# An antibody Fv against a bacterial nucleotidyl transferase domain

The target is a bacterial protein containing a polymerase nucleotidyl transferase domain, and the binder is an antibody Fv. All structures and outcomes here come from computer modeling, so every statement about binding is a prediction, not a measurement.

Target sequence: MADDAVIKRLKAMNHQLNKDFGVSKIGIFGSYARGNYDKDSDLDVLIEFDRPVNLFEFSRLKTFLTNQLGIQVDLVTPGALKPLIKDKILKSVSYI

Starting design: VH: QVQLQESGPGLVKPSQTLSLTCTVSAYSDTGFTFWNWIRQHPGKGLEWIGYITLSGNTVYNPSLKSRVTISRDTSKNQFSLKLSSVTAADTAVYYCARSDVLGLLESWGQGTTLTVSS VL: DIQMTQSPSSLSASVGDRVTITCRASQNVNKLLAWYQQKPGKVPKPLIYSDGSLQSGVPSRFSGSGSGTDFTLTISSLQPEDVATYFCHQTYSTSTTFGAGTKLELK

The predicted pose of the binder on its target:
Amino acid sequence: MADDAVIKRLKAMNHQLNKDFGVSKIGIFGSYARGNYDKDSDLDVLIEFDRPVNLFEFSRLKTFLTNQLGIQVDLVTPGALKPLIKDKILKSVSYI
Amino acid sequence: QVQLQESGPGLVKPSQTLSLTCTVSAYSDTGFTFWNWIRQHPGKGLEWIGYITLSGNTVYNPSLKSRVTISRDTSKNQFSLKLSSVTAADTAVYYCARSDVLGLLESWGQGTTLTVSS
Amino acid sequence: DIQMTQSPSSLSASVGDRVTITCRASQNVNKLLAWYQQKPGKVPKPLIYSDGSLQSGVPSRFSGSGSGTDFTLTISSLQPEDVATYFCHQTYSTSTTFGAGTKLELK
Repeated sequence: MADDAVIKRLKAMNHQLNKDFGVSKIGIFGSYARGNYDKDSDLDVLIEFDRPVNLFEFSRLKTFLTNQLGIQVDLVTPGALKPLIKDKILKSVSYI
Repeated sequence: QVQLQESGPGLVKPSQTLSLTCTVSAYSDTGFTFWNWIRQHPGKGLEWIGYITLSGNTVYNPSLKSRVTISRDTSKNQFSLKLSSVTAADTAVYYCARSDVLGLLESWGQGTTLTVSS
Repeated sequence: DIQMTQSPSSLSASVGDRVTITCRASQNVNKLLAWYQQKPGKVPKPLIYSDGSLQSGVPSRFSGSGSGTDFTLTISSLQPEDVATYFCHQTYSTSTTFGAGTKLELK
């Protein structure tokens, strides 16, 4: 239910996320994706880019999504995931 | 279900700072809620002023950004608007409202009229 | 800022008429547009979610359509209690904006 609204918001931003931030793929995982979240939980977001981005641009994207969704966003790239955890996360991701 | 109530002075002199408070009741904290201020000028449309999130992040209307502060007191279930250096152009009915992540302003306070007059 | 152009600015219609109010965005807002009703002396209330679905308790004679830049609110058969000002509202950008409103009156 809350999942539906967040997904709808992110889908509506797909073009802007690609154009302004270089996002090629975006998904939600972790406690929110399982419906097991509370007000203090971060939203776990998996991001892939279609061009190089620096740390400033990455931080801008994090702030943008946090403002758009009204909850603190934790951005992760597939390359930043530890190998053991990576497989579990990729199996549970809800891609937009 | 959620109820919002604005409070404030009603009358403010030019160049002073407007200060309004919104008290929130019957509310469940899910983390996807935005606390907004909106105003409606006499005989005119609606203008969004800004919002504050549960985590304390603020976003302001660019046309007002230099004069606006929105803050939150979680212990009292309140959030506040400060608008500095007011002029007659700031005379309006001020509403607080709750919105969801899609931006729908689902619950509104009853509004409070603020008049800027010398 | 995304400018919202709402038309007509005012409108008179008879009970039973089909009423159409339009809203045009200066740039693509996808489906993130909402409609509000403000009866005289009252606060605005939401009619239609940004995805076009009706708010709970809104009569089925109200419908919304559109995507991108052009949006329409339709009242299929006007009732006396529908006398109000109607606002569109884009929520696509973080700086959300409203149309100027359409004042609807009975003939």

Numbering runs sequentially along each chain rather than following an antibody scheme.

The starting design spans two neighboring patches. Along the target's N-terminal helix, heavy-chain Val101 and Leu102 and several light-chain residues cover the stretch from Ala5 to Ala12. Nearby, heavy-chain Phe32, Phe34, Tyr51 and Thr53 meet target residues 67 to 71, where another helix runs into a loop. Each variant is compared with the template, the best design so far.

## Around the N-terminal helix

Which way does binding move with heavy-chain Val101Phe and light-chain Asn30Lys? Downward, by prediction. In the template, Val101 nestles among target Ala5, Val6, Arg9 and Leu69, while Asn30 hydrogen-bonds to the backbone of target Ala12. The variant cannot be placed reliably. The ring may be too bulky, but either mutation could be responsible.

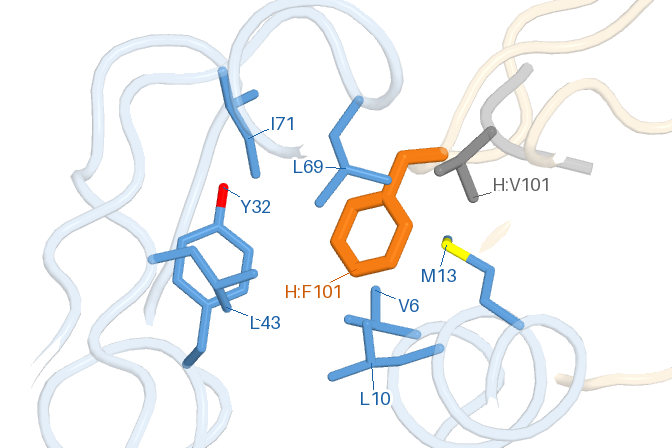
Heavy-chain Val101Phe near target Val6, Leu69 and Ile71, with the old side chain gray, the new one orange and target residues blue. Here and below, any dashes link polar atoms that lie close in one sampled model; the description keeps to bonds found in a majority of the models.

What would you expect from heavy-chain Thr30His and Val101Pro? Probably no change in predicted binding, and the template stays. Histidine only grazes target Tyr37, as threonine does. Proline keeps target Ala5 and Val6 but gives up Arg9 and Leu69, suggesting that another compact side chain is tolerated here.

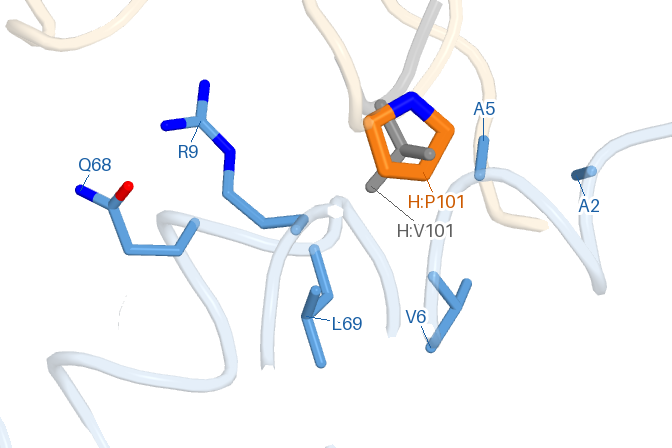
Heavy-chain Val101Pro with target Ala5, Val6, Arg9 and Leu69.

Do heavy-chain Phe32Ile and light-chain Leu32Tyr improve recognition of the target? No, predicted recognition worsens. The template's phenylalanine lies against target Val6, Tyr32, Tyr37 and Ile71, and its leucine against Arg9 and Ala12. No dependable pose emerges for the variant. Isoleucine plausibly covers the broad hydrophobic patch less well, though the tyrosine may also interfere.

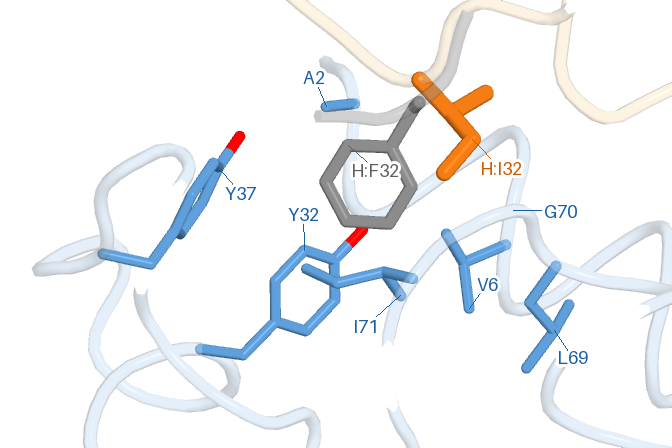
Heavy-chain Phe32Ile, overlaid on the template's pose, with target Val6, Tyr32, Tyr37 and Ile71.

Is heavy-chain Val101Ile one to keep or cut? Cut; modeled binding worsens. Valine's contacts with target Ala5, Val6, Arg9 and Leu69 give way to an uncertain pose. This lone mutation adds just one carbon, so the space between the target helices seems tight.

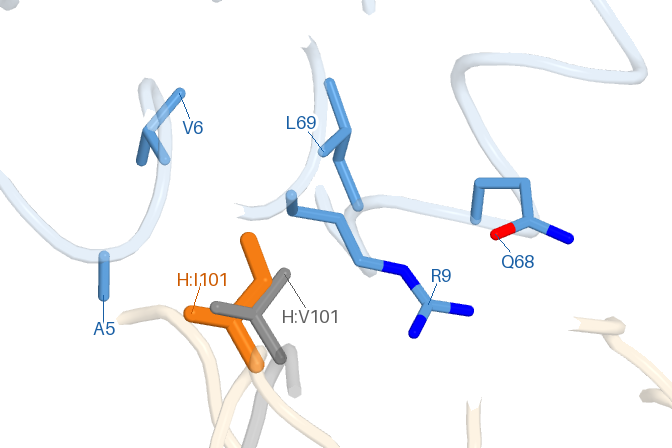
Heavy-chain Val101Ile among target Ala5, Val6, Arg9 and Leu69.

In which direction do light-chain Asn30Ile and Leu32Ile take binding? It is predicted to deteriorate. Both original residues touch target Ala12, and the variant has no trustworthy placement. Isoleucine lacks asparagine's hydrogen-bonding amide and branches closer to the backbone than leucine; either difference could matter.

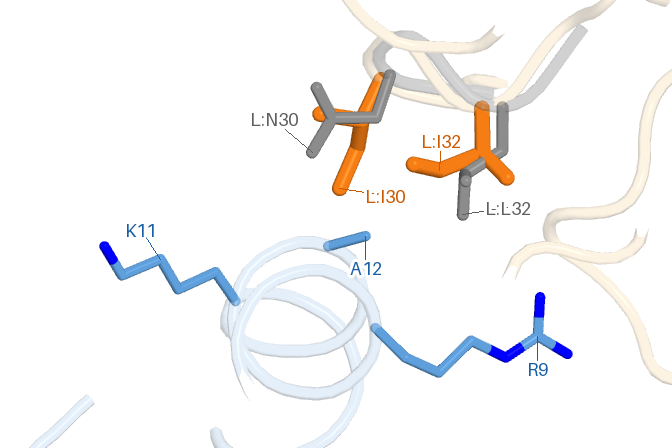
Light-chain Asn30Ile and Leu32Ile beside target Arg9, Lys11 and Ala12.

What might heavy-chain Leu102Val and light-chain Tyr92Arg do to binding strength? Probably weaken it, the model says. Leu102 rests on target Ala5, Lys8 and Arg9, and Tyr92 makes a backbone hydrogen bond to Arg9. The new pose is unresolved, but valine has less reach, and arginine brings positive charge toward an already basic helix.

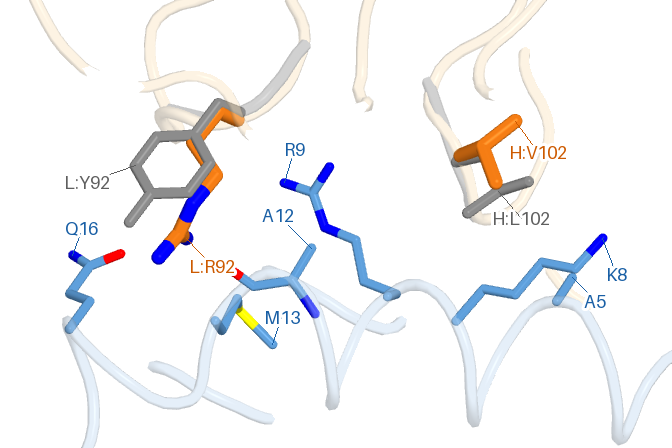
Heavy-chain Leu102Val and light-chain Tyr92Arg, overlaid on the template's pose, with target Ala5, Lys8, Arg9 and Ala12.

## The loops around target Lys39 and Gly70

Do heavy-chain Gly31Pro and Leu54Tyr improve recognition? Yes, predicted recognition improves, and this variant becomes the template. Glycine only skims the target, whereas proline settles against Lys39 and Ile71 and may stiffen CDR-H1. Leucine has no steady partner, whereas tyrosine touches target Lys39 and hydrogen-bonds to its backbone. Heavy-chain Ser55 also gains target Ile71, while heavy-chain Asp29 and light-chain Asn30 and Leu32 lose some packing. The credit belongs to the pair.

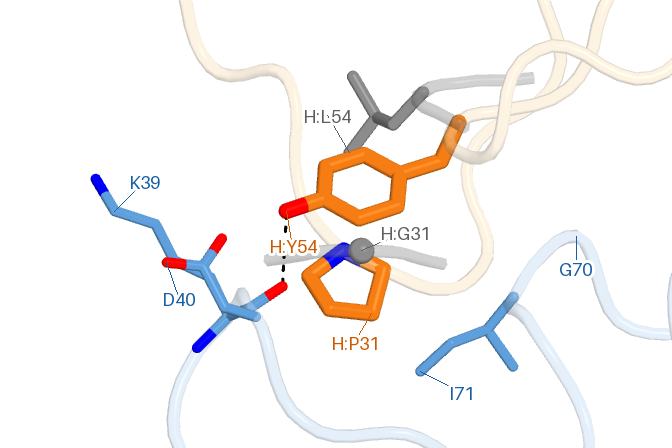
Heavy-chain Gly31Pro and Leu54Tyr with target Lys39, Asp40, Gly70 and Ile71.

Keep or cut heavy-chain Phe32Val with Ser55Leu? Cut; computed binding worsens sharply. Valine holds on to target Ile71 but loses Val6 and Tyr32. Leucine adds target Gln72 to serine's contact with Ile71, which apparently cannot make up for the missing ring.

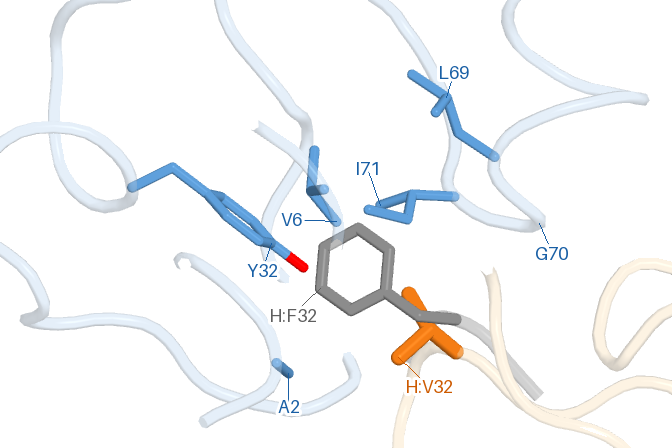
Heavy-chain Phe32Val with target Val6, Tyr32 and Ile71.

Where does binding go with heavy-chain Phe32Arg and Tyr54Arg? Downward in the model. Arg32 forms a salt bridge with target Asp3 but loses Tyr32, and Arg54 trades target Lys39 for a salt bridge with Asp40. Heavy-chain Pro31, Thr53 and Ser55 also lose contacts with target Gly70 or Ile71, although light-chain Tyr92 gains Ala12. Exposed charge pairs seem a poor exchange for close packing.

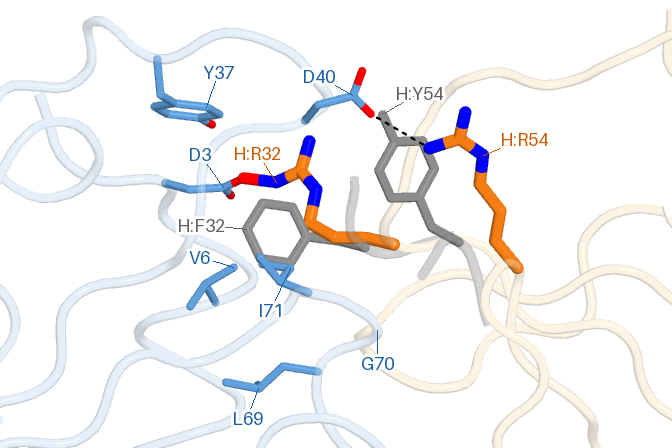
Heavy-chain Phe32Arg and Tyr54Arg with target Asp3, Val6, Asp40 and Ile71.

What would you expect of heavy-chain Ser55Gly and light-chain Tyr92Pro? Much weaker predicted binding. In the template, Ser55 touches target Ile71 and Tyr92 bonds to Arg9 through its backbone. The variant finds no convincing pose. Glycine removes a side chain and proline constrains the backbone, so either loop could be disturbed.

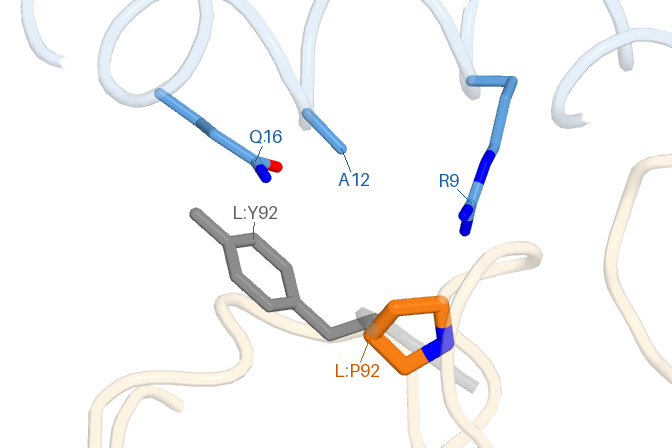
Light-chain Tyr92Pro, overlaid on the template's pose, with target Arg9, Ala12 and Gln16.

Does heavy-chain Thr53Ile improve recognition? Yes, predicted recognition improves greatly, making this the new template. Threonine touches only target Gly70, while isoleucine also reaches Thr66, and heavy-chain Phe32 gains a backbone-to-backbone hydrogen bond with Gly70. Heavy-chain Tyr54 loses its bond to target Lys39, and Ser55 leaves Ile71. This single mutation suggests that a larger, nonpolar side chain better fills the space that glycine leaves open.

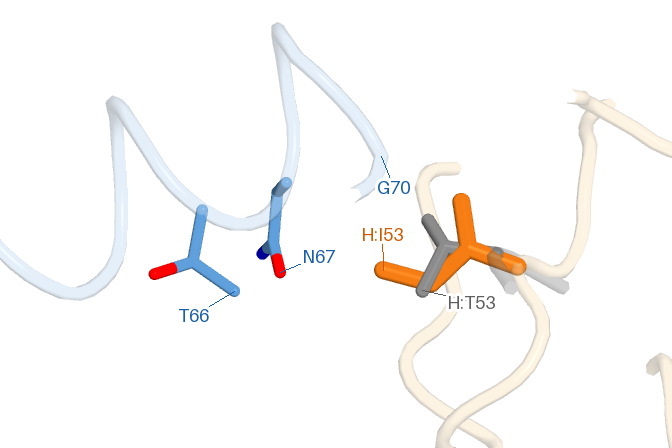
Heavy-chain Thr53Ile with target Thr66, Asn67 and Gly70.

## CDR-L3 and the surface around target Asn67

What is the call on heavy-chain Ser55Thr and light-chain Tyr92Asn? Keep; modeled binding improves, and both join the template. Serine has no stable contact by now, and threonine just brushes target Thr66 and Gln72. Asn92 replaces tyrosine's contact with target Ala12 with a backbone hydrogen bond to Arg9. Light-chain Asn30 regains packing against target Ala12, while light-chain Asp51 loses its salt bridge to Lys8. Better seating along the helix may explain the gain, but neither mutation is tested alone.

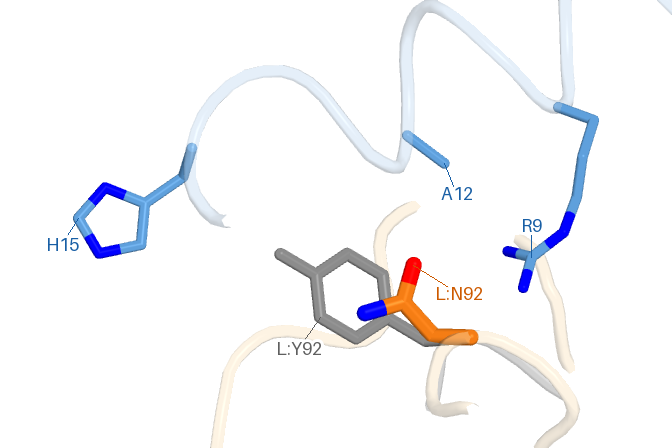
Light-chain Tyr92Asn with target Arg9, Ala12 and His15.

Which way do heavy-chain Thr58Val and light-chain Ser93Lys shift binding? Neither way appreciably, by prediction, so the template stands. Threonine and valine both make only glancing contact with target Asn67, and lysine swaps serine's faint touch on target Arg9 for one on Gln16. Light-chain Thr94 gains packing against target Gln68, but the mutated positions appear peripheral.

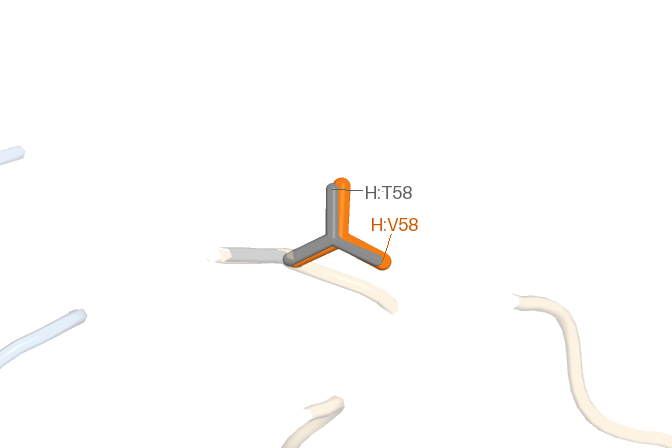
Heavy-chain Thr58Val, with no target residue close enough to be drawn.

What might heavy-chain Phe34Asp and Tyr51His do to binding? The prediction is that they weaken it severely. Phe34 covers target Gln68, Leu69 and Gly70, and Tyr51 hydrogen-bonds to the backbone of Asn67. The variant's placement is uncertain. Aspartate would put a charge against a largely nonpolar surface, and histidine may be too short to make tyrosine's bond.

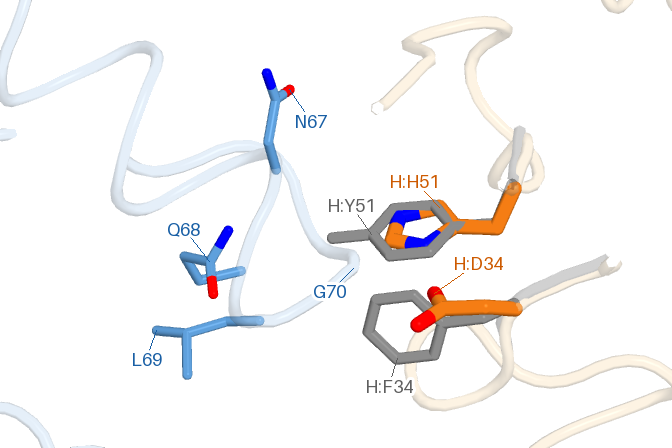
Heavy-chain Phe34Asp and Tyr51His, overlaid on the template's pose, with target Asn67, Gln68, Leu69 and Gly70.

## Side chains facing target Ile71 and Lys8

Do heavy-chain Phe32His and Leu102Thr improve recognition? No, computed recognition worsens. Histidine adds hydrogen bonds to target Tyr32 and the Leu69 backbone but loses Val6 and Tyr37. Threonine scarcely reaches target Ala5 and abandons Lys8 and Arg9, while light-chain Asn30 loses packing against Ala12. The new polar bonds apparently do not repay the lost hydrophobic cover.

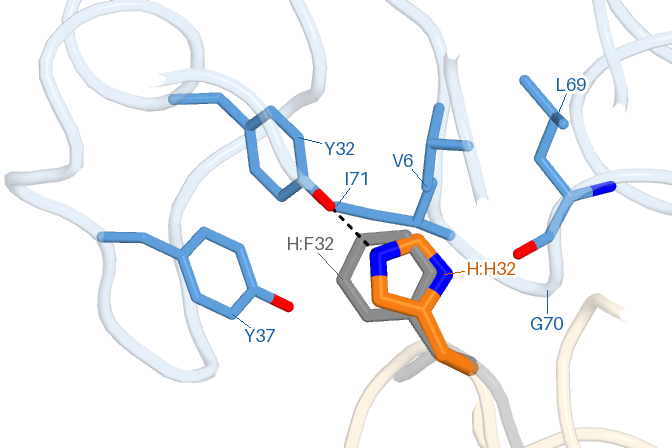
Heavy-chain Phe32His with target Val6, Tyr32, Tyr37 and Leu69.

Keep or cut heavy-chain Tyr54Trp with light-chain Thr91Ile? Cut; predicted binding falls steeply. Tyr54 now lies against target Ile71 and hydrogen-bonds to the Gln72 backbone, whereas tryptophan finds no lasting contact. Ile91 makes a backbone bond to target Arg9, which threonine only grazes, and light-chain Asp51 regains its salt bridge. However, light-chain Asn92 and Thr94 lose hydrogen bonds to target Arg9 and Gln68, and Asn30 loses packing, so both patches seem to suffer.

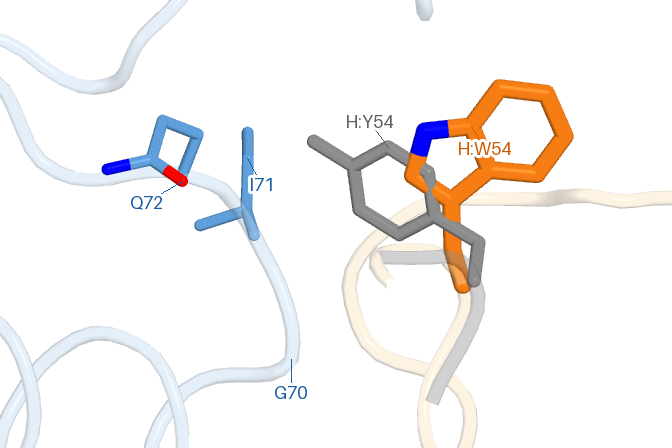
Heavy-chain Tyr54Trp with target Gly70, Ile71 and Gln72.

In which direction do heavy-chain Asn57Gln and Leu102Met move binding? Modeled binding deteriorates. Glutamine keeps asparagine's hydrogen bond to target Asn67 but not its close packing. Methionine retains target Lys8 and Arg9 but loses Ala5, and light-chain Asn30 loosens from Ala12. Similar chemistry with a different shape seems to fit less snugly.

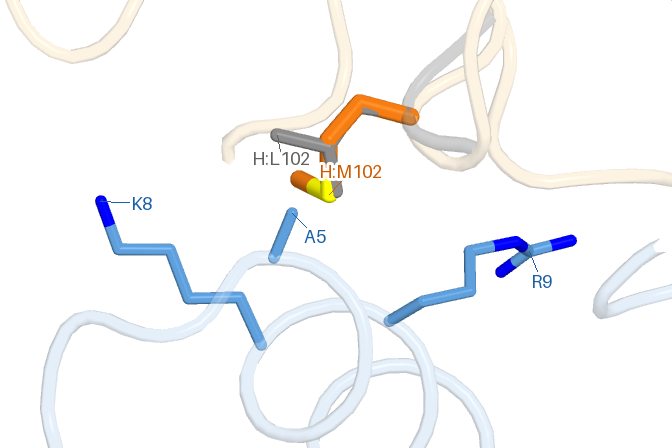
Heavy-chain Leu102Met with target Ala5, Lys8 and Arg9.

What would you expect from light-chain Leu32Trp? Probably weaker binding, according to the model. Tryptophan adds target Lys8 to leucine's contact with Ala12, and light-chain Thr94 gains packing against Gln68. But heavy-chain Leu102 loses target Lys8, and light-chain Asn30 loses packing against Ala12. The large ring appears to crowd out its neighbors.

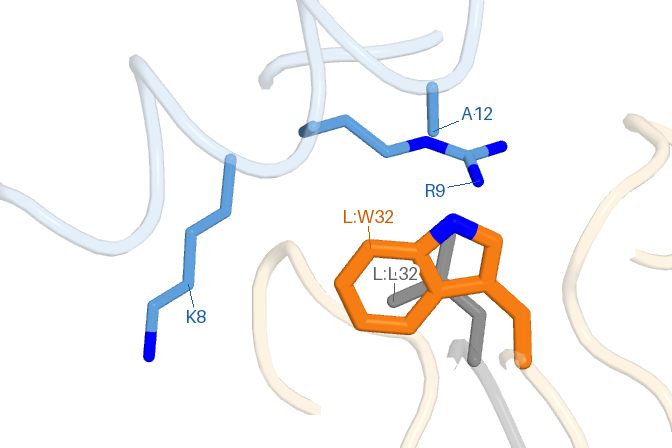
Light-chain Leu32Trp with target Lys8, Arg9 and Ala12.

## The whole interface

The best design carries heavy-chain Gly31Pro, Thr53Ile, Leu54Tyr and Ser55Thr, plus light-chain Tyr92Asn. It is predicted to bind far better than the starting design, and its interface is modeled with confidence.

Final design: VH: QVQLQESGPGLVKPSQTLSLTCTVSAYSDTPFTFWNWIRQHPGKGLEWIGYIIYTGNTVYNPSLKSRVTISRDTSKNQFSLKLSSVTAADTAVYYCARSDVLGLLESWGQGTTLTVSS VL: DIQMTQSPSSLSASVGDRVTITCRASQNVNKLLAWYQQKPGKVPKPLIYSDGSLQSGVPSRFSGSGSGTDFTLTISSLQPEDVATYFCHQTNSTSTTFGAGTKLELK

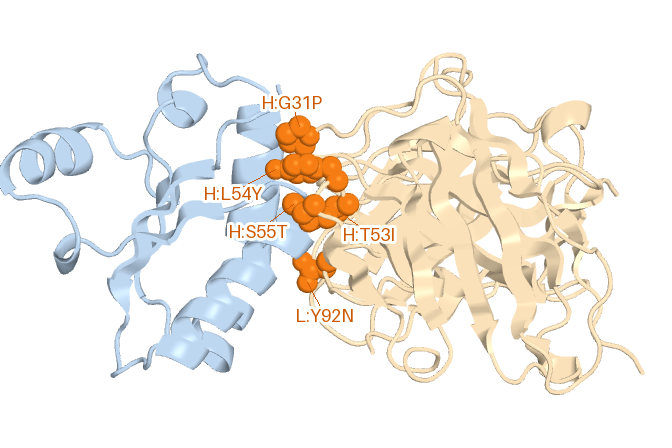
The final complex, with the target pale blue, the binder pale orange and side chains that differ from the start as orange spheres.

## What this target wants from a binder

The predictions favor close hydrophobic cover around target Gly70 and Ile71. Heavy-chain Ile53 has the clearest support, since it helps on its own. Around it, they favor heavy-chain Pro31, phenylalanines at 32 and 34, and Tyr51 and Tyr54 for hydrogen bonds to the target backbone, with Asn57 meeting target Asn67. Evidence for these neighbors comes from paired mutations, so their individual contributions are uncertain.

Along the N-terminal helix, the models prefer a compact residue such as valine at heavy-chain 101 and leucines at heavy-chain 102 and light-chain 32. Light-chain Asn30 and Asn92 supply hydrogen bonds to target Ala12 and Arg9. Heavy-chain 30 and 58 and light-chain 93 appear more forgiving.

The predictions argue against extra bulk at heavy-chain 101 or light-chain 32, against shrinking or charging the aromatic residues, and against giving up snug packing to gain a salt bridge or hydrogen bond.